# Shaping a minibinder for the prolyl-tRNA deacylase ProX

The binder covered a mixed surface on the prolyl-tRNA deacylase ProX from Megamonas, where aromatic and aliphatic side chains lay among lysines, arginines and a pair of glutamates. All structures and binding outcomes here were computed by a model rather than measured.

Target sequence: MNKAEILQYLTDKHINFIKYEHAPIFSVEEGDKSDLPNHDKVIRNLFLCDAKKKNYYLVSLFVHKQINLKELSAKIPSKRLSFAKQDAMEQMLEVKPGSVTPLAILNNKDKNILMIFDSELQNQTIGMHPMENTATVFMKFEDLYNLLLPHGNEIRILDL

Starting binder, 80 residues: SVRERMLELLEEVKQLHKETKEYIDKPSDSGDPKKYIRTLRELFKEKMAIFDEFLDVSEDSDLDDIIDEFDKVRLEAVAQ

The two are predicted to dock like this:
């Protein structure tokens, strides 16, 4: 599913969302200087794996939240974590670097990525990319969660 | 050695991240700021790709400390 397809899919599922089109945003600092409203409610998404590349994790949290991978690995729990390579990202999520989004779980055919949401996202309206970093869509976390749950990936909510 | 090359790459990406962050905060009035930032990000991506190639050919667990530092810089550098 690409940008146009995911936006149509959200509409077909009757998800209430607000979309903003913008130039590509590649960092927290660029987002903070952008005209994007509610940037404090935009999430960042970490596509991670363990050292043997057997287990893959997608972790969503607010862009300004500080975390380190050692603390995260203890909370899952997992073996030592690192960033997954670009080829795994493009193969498993069908997105490019800078455009990672929890919506890309719907592209994971093998359903082998563990989706992890920070518990702070609950009861919030949050911003994420619709497969491309040229737009941001804002929707209720619970609508996102319920949209993803039937796809079949394991989903966890953790205190990060 | 592989470790020494990875340490050099680590320092290069740290410097690129610092320069990018400082430039976004206080951009120069001359030139094309968006193009300059894009150039710095392309260099950062190139260094990360070289790092990933070293990981592919290395089986040495003594590199975990360097990998952890690279991951820390990446966490600071990217909104993703």
């Amino acid at each position: 599913m690409n940008k146009a397809e995911i936006l149509q899919y959200l509409t077909d599922k009757h998800i209430n969302f607000i979309k903003y089109e913008h130039a590509p945003i590649f960092s927290v600092e660029e987002g903070d200087k952008s005209d994007l409203p509610n940037h404090d409610k935009v999430i960042r998404n970490l596509f991670l794996c363990d050292a043997k590349k057997k287990n893959y994790y997608l972790v969503s949290l607010f862009v300004h939240k500080q975390i380190n991978l050692k603390e995260l690995s203890a909370k899952i729990p997992s073996k030592r974590l690192s960033f997954a390579k670009q080829d795994a990202m493009e193969q498993m999520l069908e997105v490019k670097p800078g455009s990672v989004t929890p919506l890309a779980i719907l592209n994971n055919k093998d359903k082998n990525i563990l989706m992890i949401f920070d518990s702070e996202l609950q009861n919030q309206t949050i911003g994420m990319h619709p497969m491309e970093n040229t737009a941001t869509v804002f929707m209720k976390f619970e609508d996102l969660y319920n949209l993803l749950l039937p796809h079949g990936n394991e989903i966890r909510i953790l205190d990060l | 050695s592989v470790r020494e090359r990875m340490l050099e790459l680590l320092e290069e990406v740290k410097q690129l991240h610092k320069e990018t962050k400082e430039y976004i905060d206080k951009p120069s009035d001359s030139g094309d700021p968006k193009k300059y930032i894009r150039t710095l990000r392309e260099l950062f991506k190139e260094k990360m790709a070289i790092f990933d190639e070293f990981l592919d050919v290395s089986e040495d667990s003594d590199l975990d400390d360097i990998i952890d530092e690279f991951d820390k810089v990446r966490l600071e550098a990217v909104a993703q």

Binder helix 1 faced target E29 and K33, while helix 2 reached from target F26 to K85. Helix 3 ran past target R80 to a hydrophobic patch of L46, L69 and F83, and the binder's tail lay beside target R44. Each step was compared with the parent, the best design up to that point. Substitutions always refer to the binder.

## 1. R41→V/D68→Q

The calculation was indifferent to R41→V/D68→Q. In helix 2, valine kept arginine's packing against target F26 but lost its salt bridge to E30. In helix 3, glutamine gave up the bridge to target R80 and only grazed K70. The pose shifted, and new contacts, including a hydrogen bond from binder H17 to target E29, may have compensated. The parent was kept.

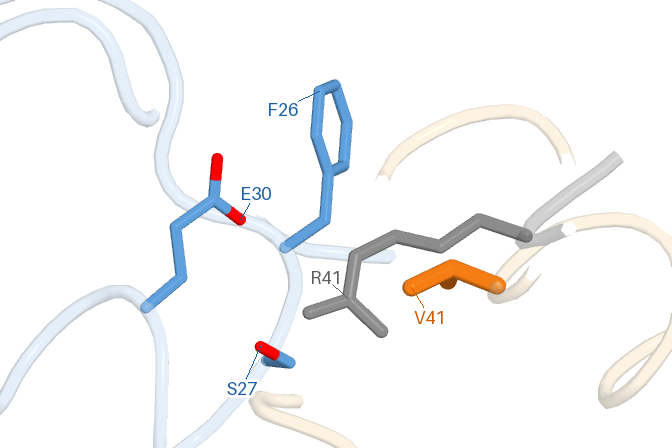
R41→V beside target F26, S27 and E30, with the old side chain gray, the new one orange and target residues blue. The close-ups each come from a single predicted structure, whose polar contacts are dashed; some don't hold up in repeat predictions, and the text doesn't count them.

## 2. Q80→E

Q80→E was neither favored nor disfavored, and was not retained. The terminal glutamine had only brushed target I43, R44, G98 and V100. Glutamate hydrogen-bonded to target H39 and rested against V42 and V63, but closer contact brought no predicted benefit.

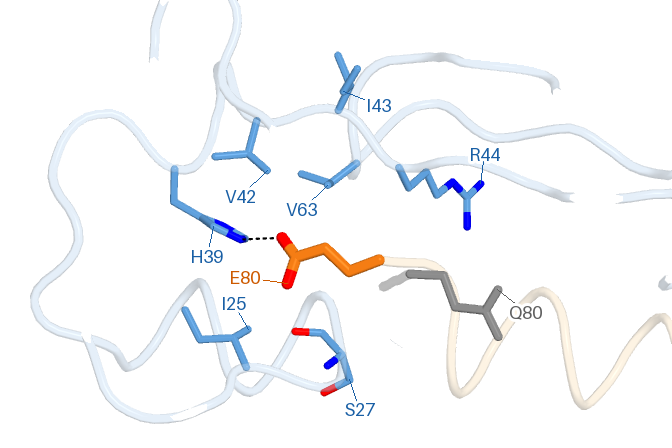
Q80→E among target residues including H39, V42, R44 and V63.

## 3. D52→W

D52→W was disfavored by the calculation. The helix 2 aspartate had lain against target K85, and the variant could not be placed reliably. A bulky indole probably suited this polar site less well than a small acid did.

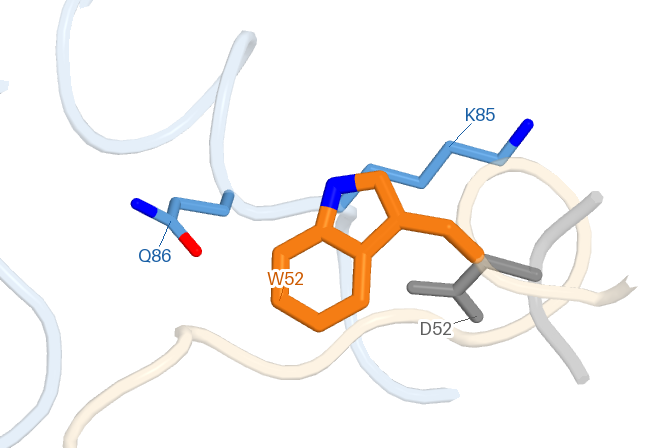
D52→W near target K85 and Q86, with the variant laid onto the parent's pose.

## 4. I24→V/R74→E

The calculation disfavored I24→V/R74→E. Binder I24 in helix 1 had contacted target E29 and K33, and binder R74 in helix 3 had leaned on target F83. No dependable binding mode emerged, so the shorter side chain, the charge reversal or both could have been responsible.

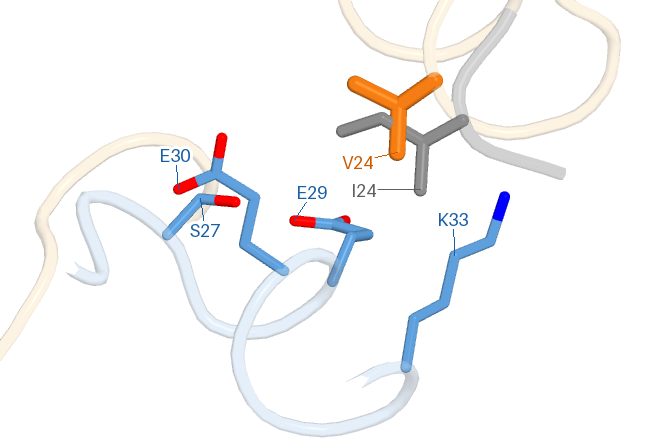
I24→V beside target S27, E29, E30 and K33.

## 5. K21→V/D64→G

K21→V/D64→G was also disfavored. Binder K21 had packed against target E29, and binder D64 had formed a salt bridge with target R80. The variant's position was uncertain. Both substitutions removed a complementary charge, and glycine may have loosened helix 3, but their effects were not separated.

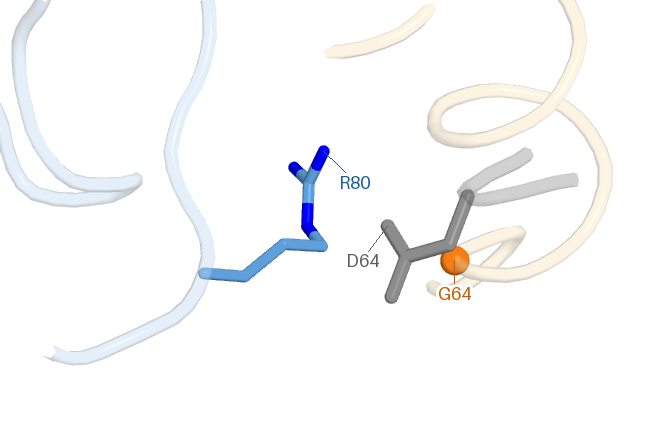
D64→G near target R80, with the variant superposed on the parent's pose.

## 6. R74→K

R74→K made little difference to the calculation, and the parent stood. Lysine lay against target F83 as arginine had, consistent with both offering an aliphatic stem to the ring.

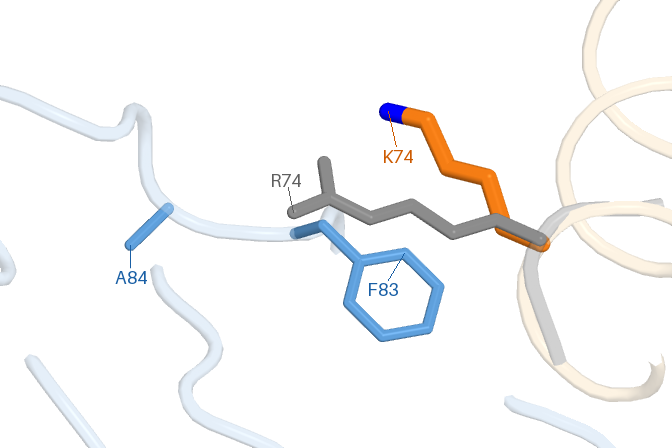
R74→K beside target F83 and A84.

## 7. L75→A

The calculation disfavored L75→A. This helix 3 leucine had nestled against target L46, L69 and F83 while its backbone hydrogen-bonded to R44. With alanine, the model found no convincing complex. Alanine offers the same backbone groups, so lost hydrophobic packing was the likely cause.

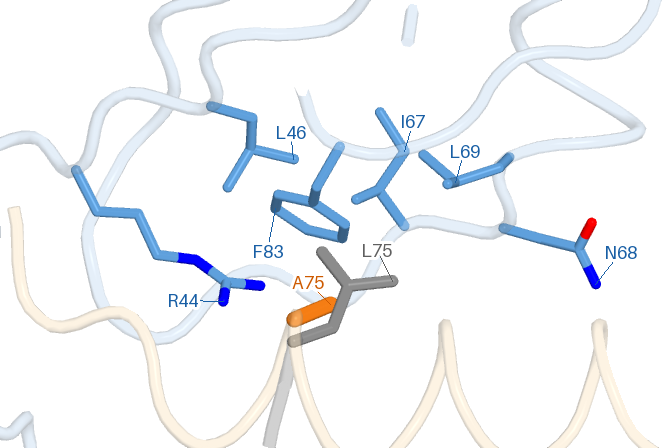
L75→A among target residues including R44, L46, L69 and F83.

## 8. D68→S

D68→S came out level with the parent and was set aside. Serine made no lasting target contact where aspartate had paired with target R80. That salt bridge appeared dispensable, perhaps because binder D64 also paired with the same arginine.

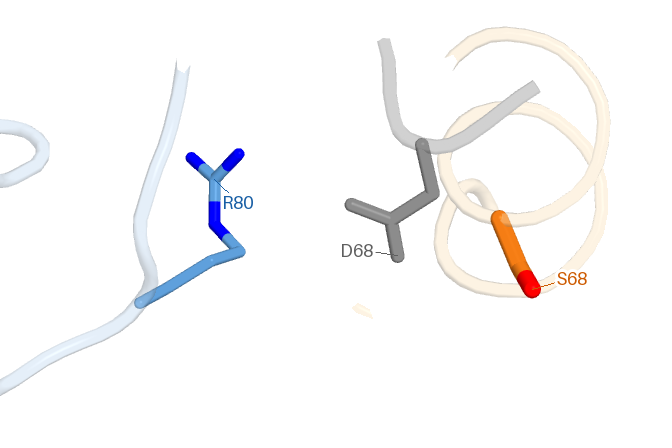
D68→S beside target R80.

## 9. R74→F

R74→F was disfavored by the calculation. Arginine's contact with target F83 gave way to an unresolved pose. Although two aromatic rings can pack well, a broad, rigid ring may not have fitted where a flexible chain did.

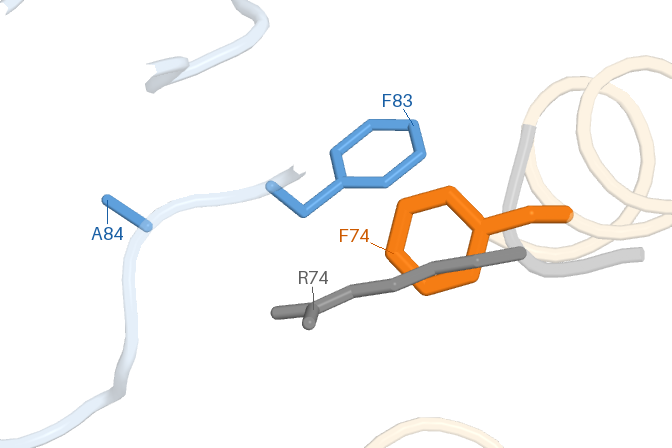
R74→F beside target F83 and A84.

## 10. R74→V

With R74→V the calculation showed no preference, so the parent remained. Valine still touched target F83, suggesting that this position did not need a positive charge. Elsewhere, binder D68 lost its bridge to target R80, and binder I24 gained contact with target E30.

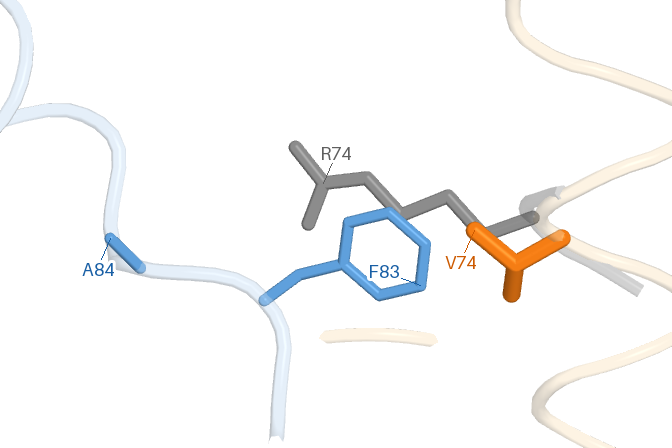
R74→V beside target F83 and A84.

## 11. D25→E

D25→E was neutral and was not adopted. The helix 1 aspartate had formed a salt bridge with target K33, which the longer glutamate scarcely touched. That particular pairing seemed to add little to predicted binding.

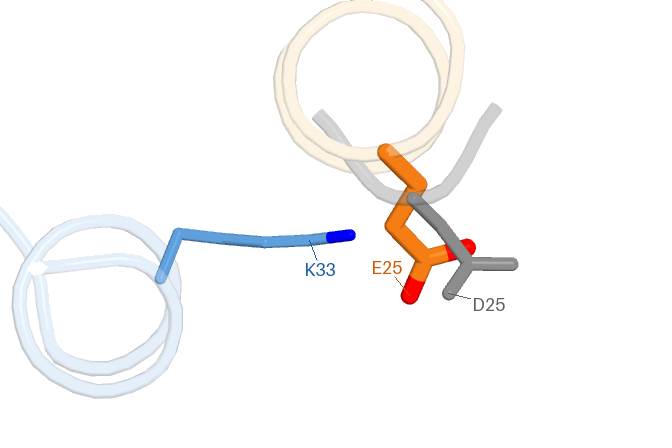
D25→E beside target K33.

## 12. R74→L/L75→E

The calculation disfavored R74→L/L75→E. Both original residues had contacted target F83, with the leucine also reaching L46 and L69, and the variant had no reliable placement. A carboxylate in that hydrophobic patch was a plausible cause, in line with step 7, although R74→L was never tested alone.

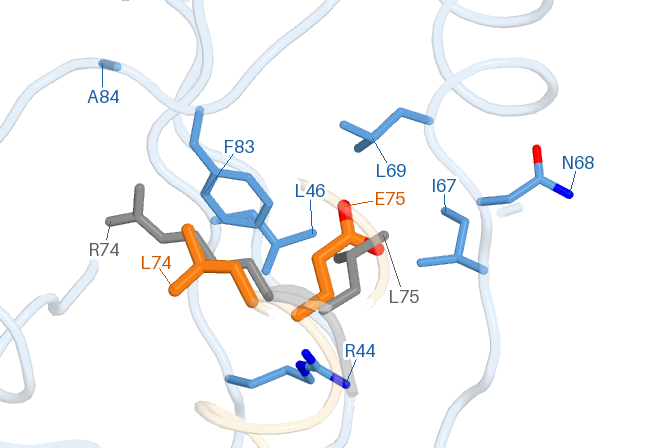
R74→L/L75→E laid onto the parent's pose, near target R44, L46, L69 and F83.

## 13. R41→H/D71→N

R41→H/D71→N was favored by the calculation and became the parent. Histidine stayed against target F26 and replaced the salt bridge to E30 with a hydrogen bond. In helix 3, asparagine kept aspartate's contact with target L69 but not S82, and binder I37 newly met target E30. A ring beside target F26 or one less charge beside L69 might have helped, but neither substitution was isolated.

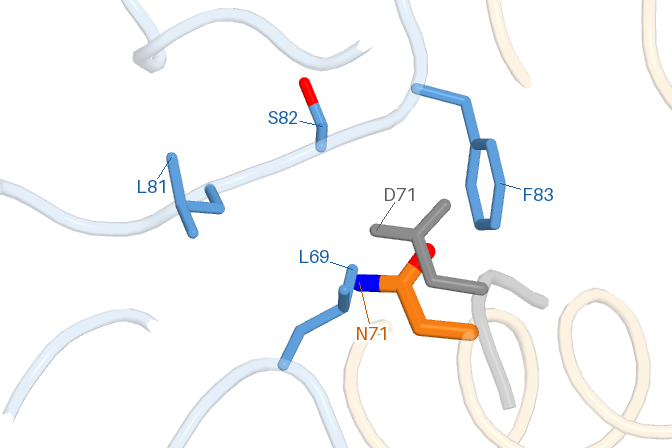
D71→N among target L69, L81, S82 and F83.

## 14. D25→L/L75→R

D25→L/L75→R was strongly disfavored. In the parent, binder D25 paired with target K33, and binder L75 sat against target L46, N68, L69 and F83. The variant yielded no trustworthy pose. Putting a long, charged side chain into the patch was probably costly, though the helix 1 change may have contributed.

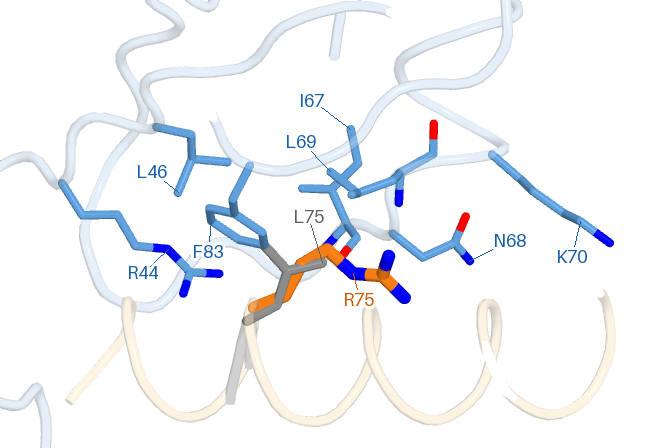
L75→R laid onto the parent's pose, near target L46, N68, L69 and F83.

## 15. V78→L/Q80→Y

The calculation treated V78→L/Q80→Y as about equal to the parent, which was kept. Both tail residues had made only glancing contacts. Leucine now reached target F83, while tyrosine lay against target I25, H39, V42, V63 and H129 and hydrogen-bonded to H39. As in step 2, extra tail contacts did not improve predicted binding.

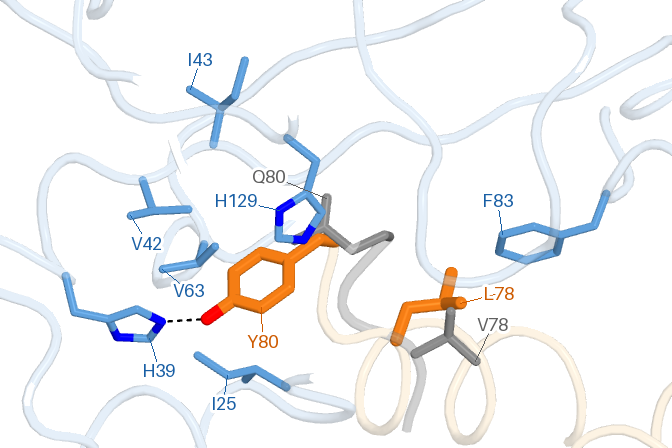
V78→L/Q80→Y among target residues including H39, V42, V63, F83 and H129.

## 16. K34→E

The calculation strongly favored K34→E, and it was carried forward. The helix 2 lysine had only skimmed target A23, and glutamate made no persistent target contact, so direct contacts did not explain the gain.

Nearby, binder I37 moved from target E30 to A23 and P24, and binder L40 met target F26. Binder H41 lost its hydrogen bond to target E30, and binder D56 its bridge to target K53. The charge reversal may have helped helix 2 settle against the target loop, or improved longer-range electrostatics.

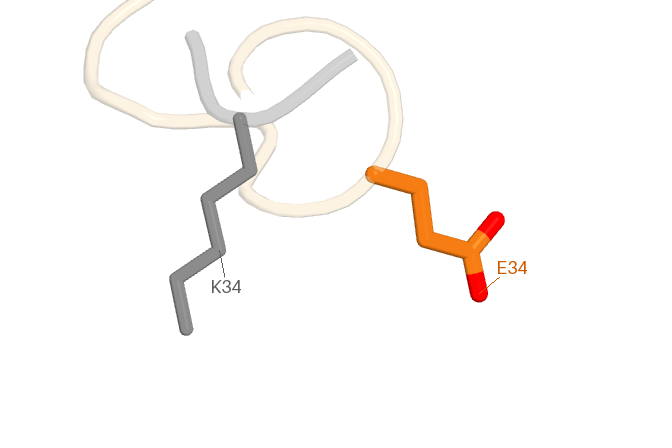
K34→E with the old binder laid onto the new pose and no target residue close enough to draw.

## 17. L55→I/A79→L

L55→I/A79→L was strongly disfavored by the calculation. The helix 2 leucine had packed against target F83 and K85, whereas isoleucine held no stable contact. In the tail, alanine had touched target S27 and made a backbone hydrogen bond to R44. Leucine instead bonded backbone to backbone with target F26 and pressed against F26, S27 and R44.

The pose shifted, and binder I37 and L40 lost the packing gained in step 16. Either β-branching in the helix or added bulk in the tail could have driven this.

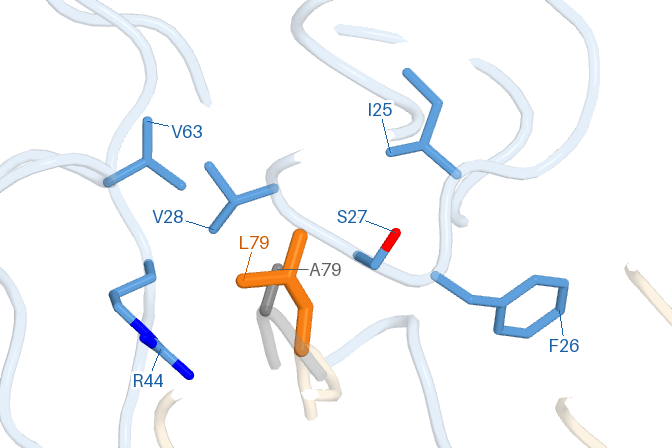
A79→L among target residues including F26, S27, V28 and R44.

## What this target wants from a binder

The best design came from step 16 and carried K34→E/R41→H/D71→N. The calculation strongly favored it over the start and placed its interface with confidence.

Final binder: SVRERMLELLEEVKQLHKETKEYIDKPSDSGDPEKYIRTLHELFKEKMAIFDEFLDVSEDSDLDDIIDEFNKVRLEAVAQ

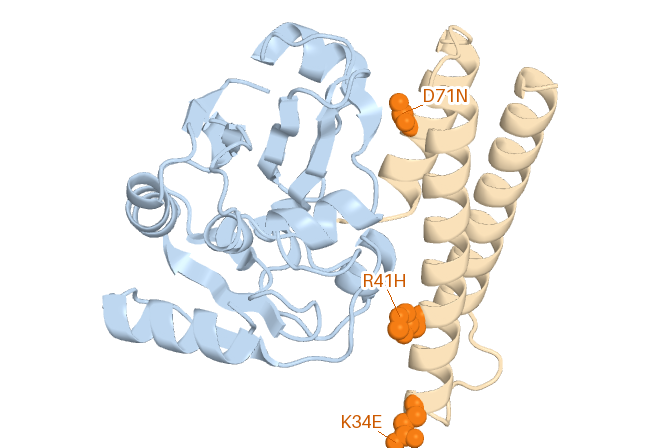
The final complex, with the target pale blue, the binder pale orange and side chains that differ from the start shown as orange spheres.

The predictions favored leucine at binder position 75, against target L46 and F83. Every variant that replaced it, with a small or a charged residue, fared worse. Neighboring position 74 accepted arginine, lysine or valine, but phenylalanine was disfavored.

On helix 2, the predictions favored glutamate over lysine at 34, and histidine at 41 when combined with asparagine at 71 on helix 3. In the final model, binder I37, L40, H41 and F44 covered target A23, P24 and F26, and binder L55 joined the packing on target F83. Acidic binder residues faced basic ones on the target: D52 and D56 met K85, and D64 met R80.

Binder positions 68 and 80 tolerated the changes tried, and enlarging the tail brought no computed gain. The predictions argued against tryptophan at 52 and, as pairs only, against I24→V/R74→E, K21→V/D64→G and L55→I/A79→L.